Client: The target is methylated-DNA-[protein]-cysteine S-methyltransferase DNA binding domain-containing protein.

Target sequence: MTFAEKVYEAVKKIPRGKVTTYKEIGRLINSKGYQAIGQALRCNPYAPIVPCHRVVASDLSLGGFMGKKEGRSIKRKIALLRAEGVEINGGKVVKSSLWQESQNK

Starting minibinder: MSFKELKKKMKRKAKKARKLFEKNGIKVKSDKEIIAFMGYALSPDEYEGSYQSEKRVENIKKKVEKLSPEGREELKKIVKEN

Predicted starting complex, target first:
């Protein structure tokens, strides 16, 4: 399994109505390569079945890699996440909407 | 369904979808391109919220919209098959 495919496998687990962070994805795949994780998400050929829109920055901001750039895509990501039940205030996801996979199960 | 199973299923479905695009005279370059068309057809709104660039999304939309309404429904059915 390639590095990008490990990312997609982890992202596929994020339930509707929840988000996770690049840091949590890194923890799940045992990598601190957050730039490479961001690249994998940008190249995701399985959208939306692999729901990359549910991955946010570790500071809970909704920009692209490292919270970079507003745009039409970011507005659409916000609208989509809200429709799924994610709470967003001031461009940041509320902590109650965070998902972490249990590793002891 | 595991990611490995998803990958296998999507590859198989892309072969069916390629025949649909070819039957309708629509040229497609790769299985990756067809998989993107399938994702868009399944849920345009969710696809538009993905990490894809706006230009990429618009190009994919234009290509899928070359299919008739009946063709777009057939594409969606292919994506939804077991």
């Amino acid at each position: 399994m390639t590095f990008a495919e490990k990312v997609y496998e982890a992202v596929k687990k994020i339930p509707r109505g929840k988000v996770t962070t690049y840091k949590e994805i890194g923890r799940l795949i045992n990598s601190k390569g957050y730039q490479a994780i961001g690249q994998a998400l940008r190249c995701n050929p399985y959208a939306p079945i692999v729901p990359c829109h549910r991955v946010v920055a570790s500071d809970l901001s909704l920009g692209g890699f490292m919270g970079k750039k507003e745009g039409r895509s970011i507005k659409r990501k916000i609208a989509l996440l809200r429709a799924e039940g994610v709470e967003i205030n001031g461009g940041k996801v509320v902590k109650s909407s965070l998902w972490q996979e249990s590793q002891n199960k | 369904m595991s990611f490995k199973e998803l990958k296998k299923k999507m590859k198989r479905k892309a072969k069916k979808a390629r025949k649909l695009f070819e039957k309708n005279g629509i040229k497609v370059k790769s299985d990756k391109e067809i998989i993107a068309f399938m994702g868009y057809a399944l849920s345009p709104d969710e696809y538009e919220g993905s990490y894809q660039s706006e230009k990429r999304v618009e190009n994919i939309k234009k290509k899928v919209e070359k299919l008739s309404p009946e063709g777009r429904e057939e594409l969606k059915k292919i994506v939804k098959e077991n």

Consultant: All the structures and binding effects here are computed predictions, not measurements.

Client: The first step changes binder phenylalanine 3 to histidine, glycine 39 to tyrosine and tyrosine 51 to phenylalanine. Phe3 rests against target Glu5, Tyr8, Glu9, Tyr46 and Val50, Gly39 grazes target Ala47 and Pro48, and Tyr51 hydrogen-bonds to target Tyr22 and the Val55 backbone. Is that a gain or a loss for binding?

Consultant: Seemingly a large loss, with no reliable complex predicted. Histidine is more polar, tyrosine adds bulk at 39, and position 51 loses its hydroxyl, so any could be responsible.

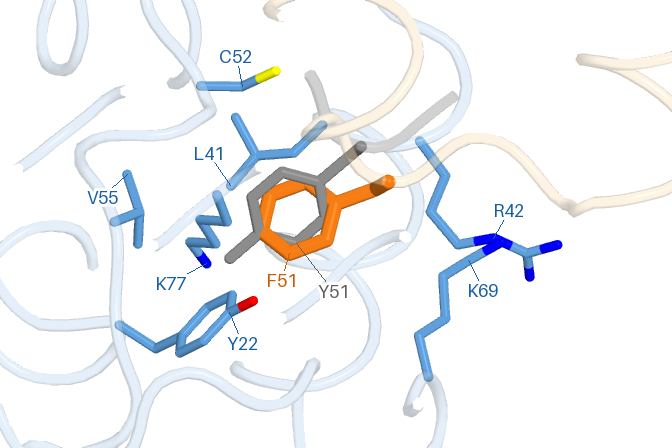
Binder tyrosine 51 (gray) to phenylalanine (orange), with target residues including Tyr22, Arg42 and Val55 in blue. Only one of the repeated predictions is pictured each time, with dashes for its possible hydrogen bonds; some don't hold up in repeat predictions, and the text doesn't count them.

Client: With the starting design still the parent, take lysine 7 to leucine and glutamine 52 to glutamate. Lys7 forms a salt bridge with target Glu5, and Gln52 hydrogen-bonds to the target's Asn44 backbone. Does this retain, exceed or fall short of the parent's binding?

Consultant: It is predicted to fall short. Leu7 touches target Glu5 and Tyr46, and Glu52 makes a backbone hydrogen bond with target Arg42. Losing the charge at 7 may hurt, although binder Lys11 takes over the bridge.

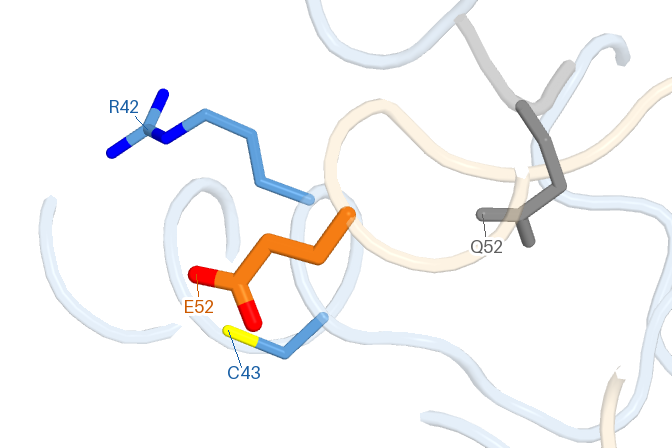
Glutamine 52 to glutamate beside target Arg42 and Cys43, with the parent overlaid on the new pose.

Client: How would glutamate 48 to serine, serine 50 to glycine and serine 53 to alanine change the interaction? Glu48 pairs with target Arg76, Ser50 brushes target Ala47, Cys52 and His53, and Ser53 has no steady partner.

Consultant: It would be expected to strengthen it, and this becomes the parent. Ser48 hydrogen-bonds to target His53, while Gly50 skims target Arg42 and Ala53 bonds to it backbone to backbone. Smaller side chains may let this stretch settle better, though no substitution can take sole credit.

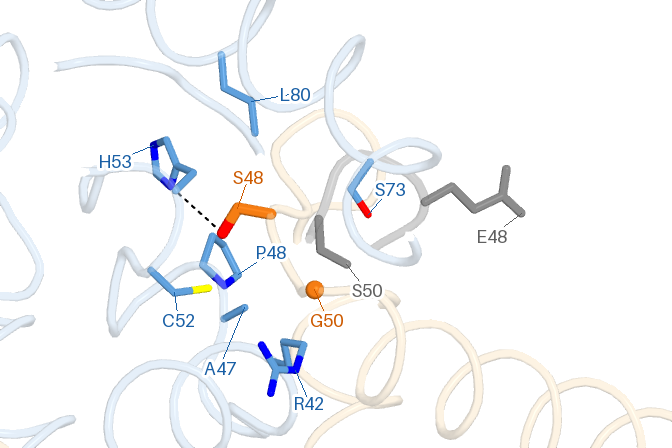
Glutamate 48 to serine and serine 50 to glycine near target Arg42 and His53, with the old binder overlaid on the new pose.

Client: Next come leucine 6 to tyrosine, tyrosine 51 to lysine and glutamine 52 to tyrosine. In this parent, Leu6 lies against target Tyr46 and Ile49, Tyr51 meets target Lys69, and Gln52 hydrogen-bonds to target Gln39. A gain or a loss, in your view?

Consultant: A predicted loss. Tyr6 keeps the same partners and Tyr52 contacts target Arg42 and Cys43, but Lys51 hardly reaches target Arg42 and Lys68. A positive charge may sit poorly beside those basic residues.

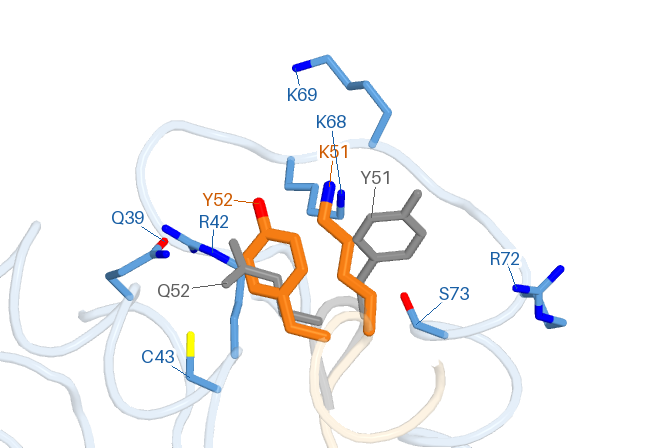
Glutamine 52 to tyrosine and tyrosine 51 to lysine, with target Gln39, Arg42 and Lys69.

Client: Consider lysine 7 to leucine with glycine 49 to tryptophan. Lys7 bridges to target Glu5, and Gly49 just reaches target Ala47. Does this match, exceed or fall short of the parent?

Consultant: It falls far short in the prediction. Trp49 meets target Cys52 and Lys11 again takes over the bridge, but Ser48 loses target His53. The large ring probably displaces the loop.

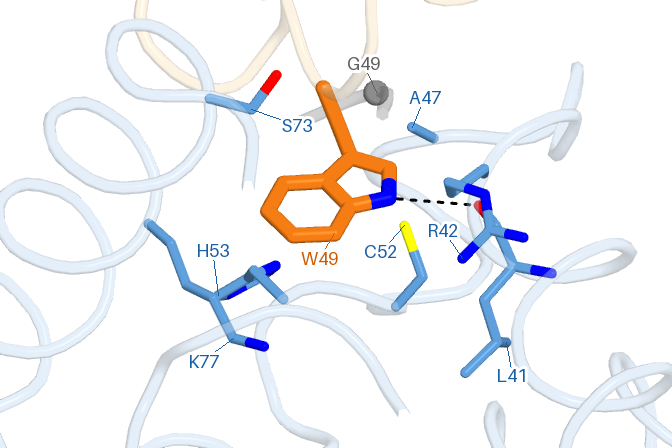
Glycine 49 to tryptophan, with target Ala47, Cys52 and His53.

Client: How would glycine 39 to methionine and serine 43 to isoleucine affect binding? Both old residues lightly touch target Pro48, and Gly39 also grazes target Ala47.

Consultant: They would weaken it, as modelled. Met39 reaches target Tyr46 and Ile49, and Ile43 presses on target Pro48. However, binder Tyr47 leaves target Ala47 and Ser48 loses its hydrogen bond, suggesting that the added bulk unseats the loop.

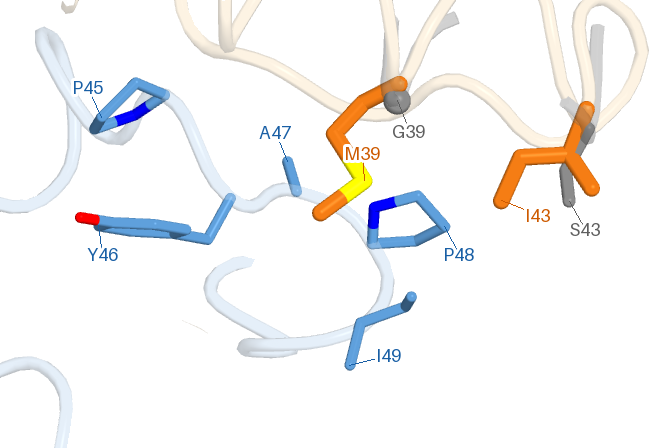
Glycine 39 to methionine and serine 43 to isoleucine, with target Tyr46, Pro48 and Ile49.

Client: Is lysine 11 to arginine with arginine 56 to tyrosine a gain or a loss? Lys11 has no lasting contact in the parent, and Arg56 hydrogen-bonds to the target's Cys43 backbone.

Consultant: A computed gain, and both substitutions are carried forward. Arg11 joins Lys7 in bridging to target Glu5, Tyr56 only brushes target Cys43, and binder Ala36 gains a backbone hydrogen bond with target Pro45. Arginine's longer reach plausibly helps, but its effect is not isolated.

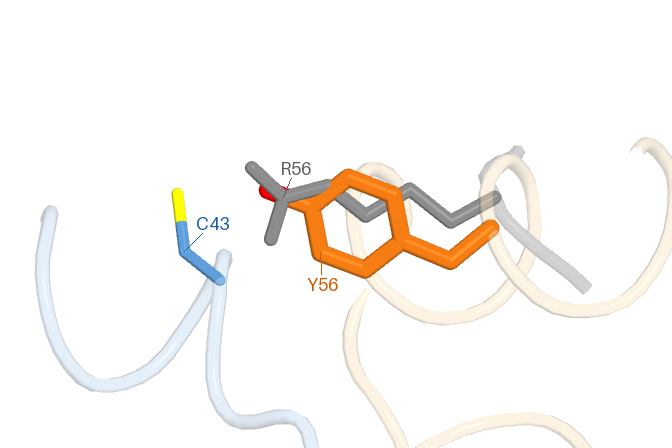
Arginine 56 to tyrosine beside target Cys43.

Client: Now take leucine 6 to tryptophan and serine 48 to phenylalanine. Leu6 contacts target Tyr46 and Ile49, and Ser48 bonds to target His53. Does binding hold level with the new parent, exceed it or fall short?

Consultant: It is predicted to fall far short. Trp6 keeps both partners, and Phe48 spreads across target residues including His53, Arg76 and Leu80. Yet the serine's hydrogen bond is gone, as is the one from binder Met1 to target Lys12. Broader contact apparently does not compensate.

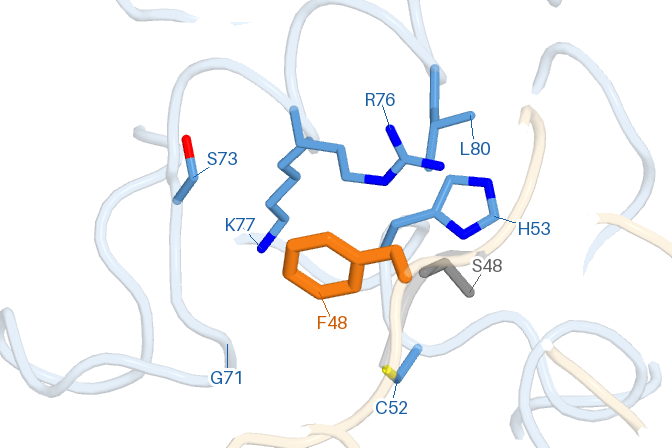
Serine 48 to phenylalanine, with target His53, Arg76 and Leu80.

Client: What would glycine 39 to glutamine, serine 48 to glycine and alanine 53 to asparagine do to the interaction? Gly39 skims target Ala47 and Pro48, Ser48 holds target His53, and Ala53 bonds to the target's Arg42 backbone.

Consultant: They would greatly weaken it, by prediction. Gln39 gains a hydrogen bond to the target's Tyr46 backbone, but Gly48 and Asn53 make only glancing contacts, and Ala36 loses its bond. The lost bonds likely outweigh the new one.

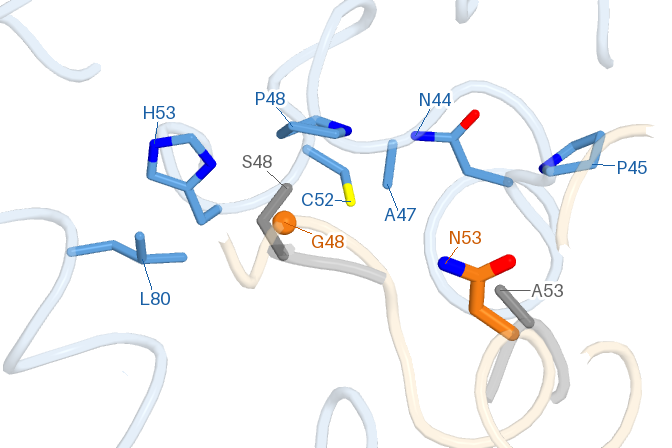
Serine 48 to glycine and alanine 53 to asparagine, with target Asn44, Ala47 and His53.

Client: This step changes phenylalanine 3 to lysine, tyrosine 47 to aspartate and tyrosine 56 to methionine. Phe3 nestles among target Tyr8, Tyr46 and Val50, Tyr47 contacts target Ala47 and Arg76, and Tyr56 grazes target Cys43. Gain or loss?

Consultant: Seemingly a heavy loss, with no dependable binding mode predicted. Replacing interface rings at 3 and 47 with charges probably removes useful nonpolar packing.

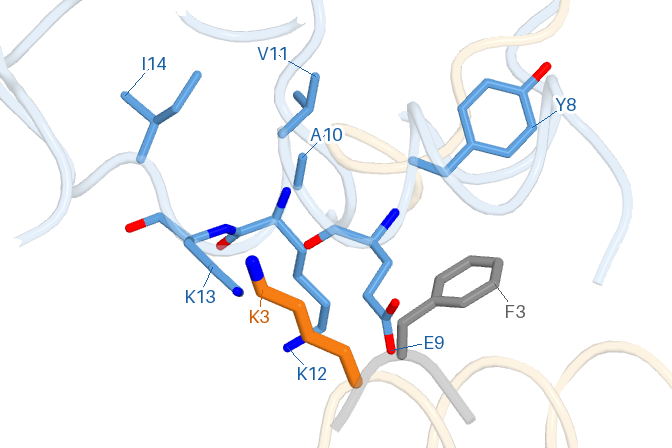
Phenylalanine 3 to lysine, overlaid on the parent's pose, with target Tyr8, Glu9 and Lys12.

Client: Take methionine 1 to isoleucine, glutamate 46 to histidine and serine 48 to threonine. Binder Met1 bonds through its backbone to target Lys12, Glu46 brushes target Pro48, Arg76 and Leu80, and Ser48 bonds to target His53. How does this compare with the parent?

Consultant: Its modelled binding falls short. Ile1 keeps the backbone bond, and His46 meets target Leu80. Thr48 touches target His53 and Leu80 without the hydrogen bond, perhaps because its extra methyl turns the hydroxyl away.

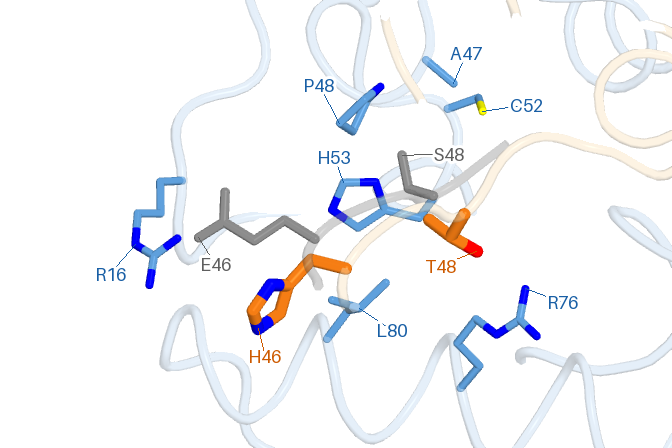
Serine 48 to threonine and glutamate 46 to histidine, with target His53 and Leu80.

Client: How would alanine 36 to leucine and tyrosine 56 to isoleucine change the interaction? Ala36 sits against target Pro45 with a backbone hydrogen bond, and Tyr56 skims target Cys43.

Consultant: They would be expected to weaken it sharply. Leu36 still touches target Pro45 but loses the bond, binder Lys32 leaves that proline, and Ile56 finds no steady partner. Leucine may hold the backbones too far apart.

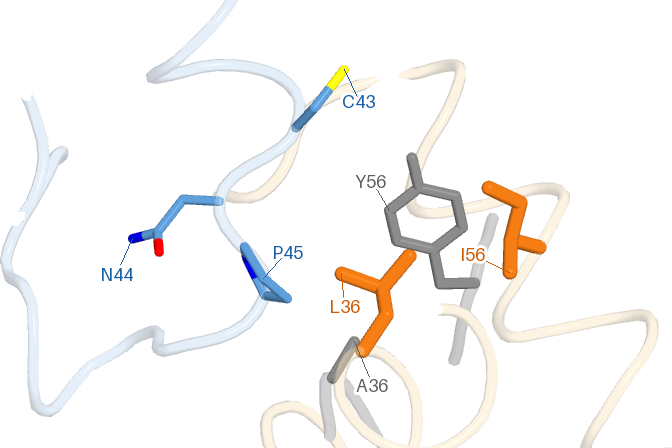
Alanine 36 to leucine and tyrosine 56 to isoleucine, with target Cys43, Asn44 and Pro45.

Client: Is phenylalanine 3 to leucine with methionine 10 to isoleucine a gain or a loss? Both old residues touch target Tyr46, and Phe3 also reaches the patch around target Tyr8 and Val50.

Consultant: A large predicted loss, with no trustworthy placement of the binder. Both replacements are hydrophobic, so shape and reach seem to matter at one or both sites.

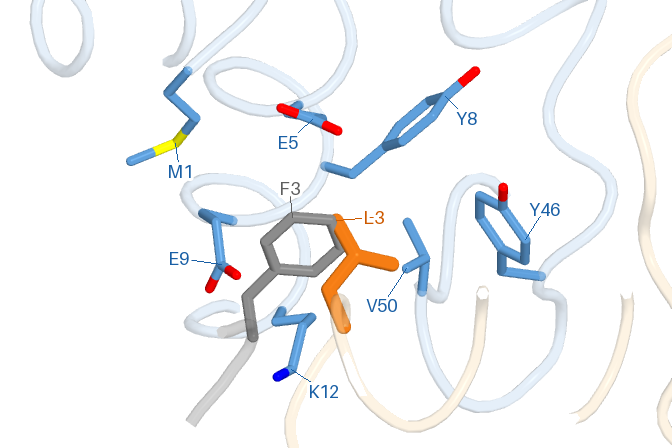
Phenylalanine 3 to leucine, with target Tyr8, Tyr46 and Val50.

Client: Consider lysine 32 to arginine and tyrosine 40 to phenylalanine. Lys32 leans on target Pro45, while Tyr40 has no stable contact. Does this retain, exceed or fall short of the parent's binding?

Consultant: It roughly retains it in the prediction, and the parent stays. Arg32 still meets target Pro45 and Phe40 remains unengaged. Ala36 loses its backbone bond, which suggests that this bond alone is not decisive.

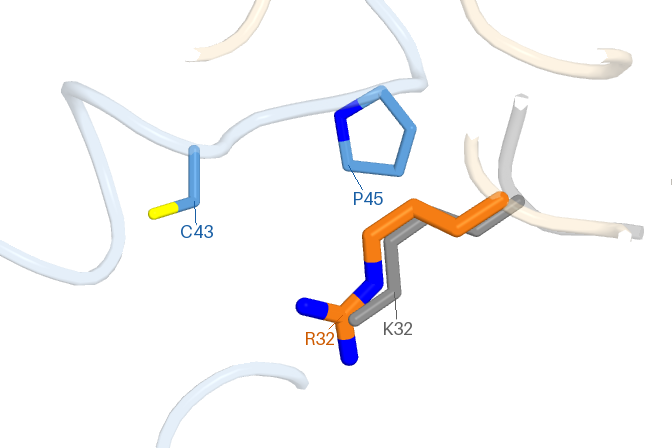
Lysine 32 to arginine, with target Cys43 and Pro45.

Client: How would phenylalanine 3 to valine, methionine 10 to phenylalanine and tyrosine 56 to arginine alter binding? Phe3 and Met10 share target Tyr46, Phe3 also covers target Tyr8 and Val50, and Tyr56 brushes target Cys43.

Consultant: They would weaken it greatly, as computed. Val3 keeps target Glu5, Tyr8 and Glu9 but misses Tyr46 and Val50, while Phe10 and Arg56 keep the old partners. Valine looks too short to span the patch.

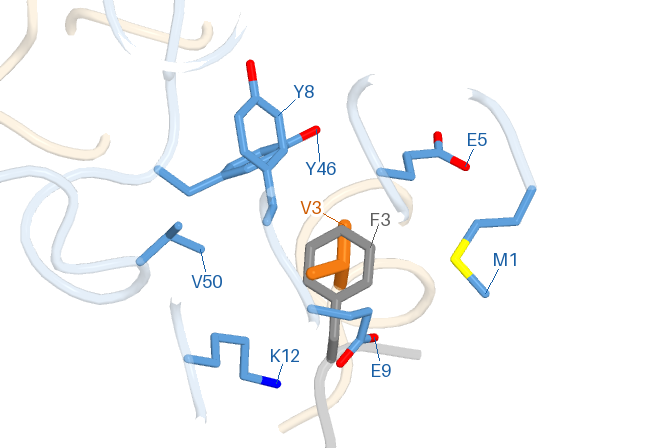
Phenylalanine 3 to valine, with target Glu5, Tyr8, Glu9 and Tyr46.

Client: Next are methionine 1 to isoleucine, methionine 10 to tyrosine and tyrosine 47 to glutamate. The old residues contact target Lys12, Tyr46 and Ala47, respectively. A gain or a loss?

Consultant: Seemingly a severe loss, as no convincing complex is predicted. A charge at 47 or a polar ring at 10 may spoil the packing, but there are no reliable contacts to settle it.

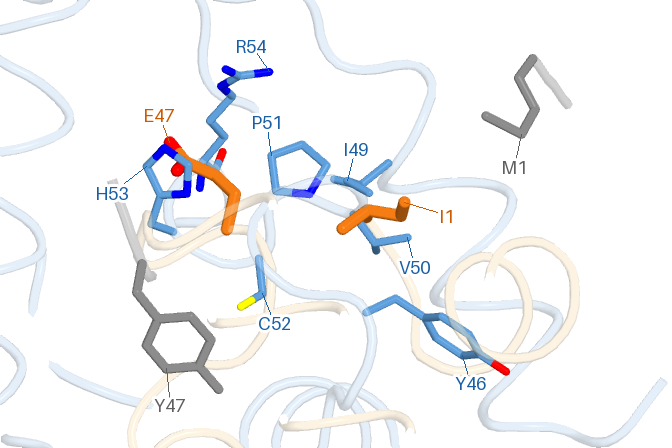
Tyrosine 47 to glutamate and methionine 1 to isoleucine, overlaid on the parent's pose, with target Tyr46, Ile49 and His53.

Client: Take leucine 6 to arginine, isoleucine 35 to valine and glycine 49 to tyrosine. Leu6 touches target Tyr46 and Ile49, Ile35 touches target Pro45 and Tyr46, and Gly49 grazes target Ala47 and Cys52. Where does this stand against the parent?

Consultant: It falls far short, with no credible bound arrangement predicted. Charge against a nonpolar surface, reduced packing at 35 or a crowded loop could each contribute.

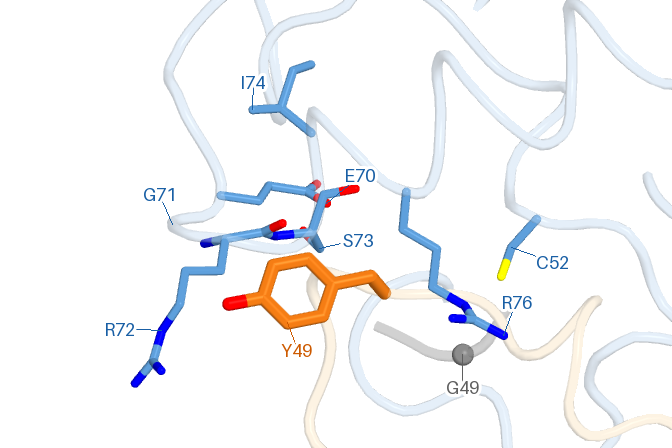
Glycine 49 to tyrosine, overlaid on the parent's pose, with target Cys52, Ser73 and Arg76.

Client: How would lysine 32 to glutamine and glycine 39 to valine change the interaction? Lys32 rests on target Pro45, and Gly39 skims target Ala47 and Pro48.

Consultant: They would be expected to weaken it. Gln32 keeps target Pro45 and Val39 reaches target Tyr46 and Ile49, but Ala36 loses its bond and Tyr47 leaves target Ala47. A side chain at 39 may act as a wedge.

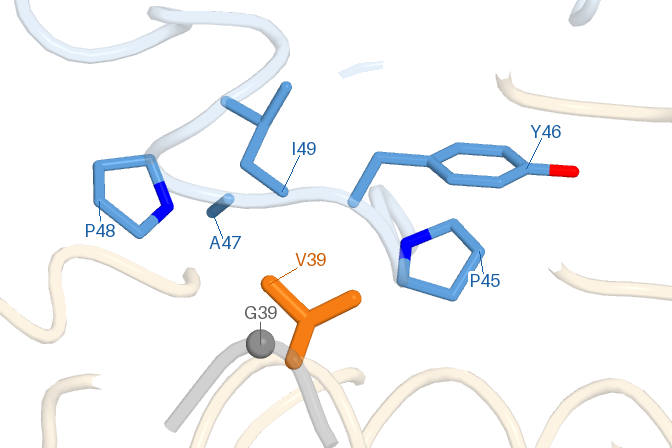
Glycine 39 to valine, with target Tyr46, Ala47 and Ile49.

Client: Which design comes out best overall?

Consultant: The one combining glutamate 48 to serine, serine 50 to glycine, serine 53 to alanine, lysine 11 to arginine and arginine 56 to tyrosine. Its predicted binding is far better than the starting design's, and its interface is modelled with confidence.

Final sequence: MSFKELKKKMRRKAKKARKLFEKNGIKVKSDKEIIAFMGYALSPDEYSGGYQAEKYVENIKKKVEKLSPEGREELKKIVKEN

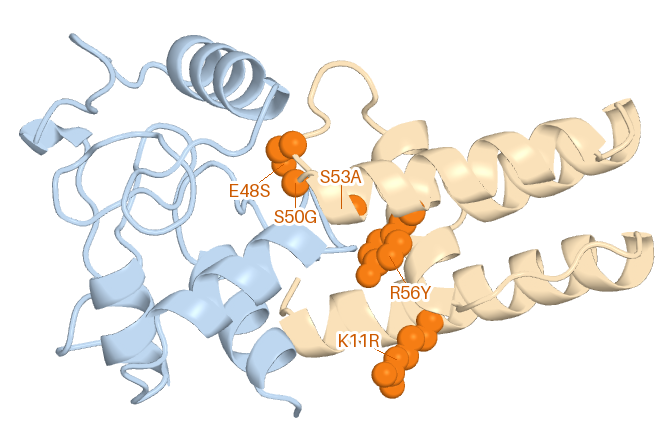
The final complex, with the target pale blue, the binder pale orange and side chains that differ from the start as orange spheres.

Client: What does this target want from a binder?

Consultant: The predictions favor nonpolar packing around the target's loop from Pro45 to Val50, supplied by binder Phe3, Leu6, Met10, Ile35, a small Ala36 and an aromatic Tyr47. They also favor positive side chains at binder positions 7 and 11, facing target Glu5, serine at 48 for target His53, and backbone hydrogen bonds from Gln52 and Ala53 to target Arg42. Conservative changes at binder positions 32 and 40 appear tolerated.

Because the substitutions come in groups, each preference is an inference. The predictions argue against replacing Phe3, putting charge at binder positions 6 or 47, and adding bulk at 36, 39, 48 or 49, where a larger side chain repeatedly comes with the loss of existing contacts.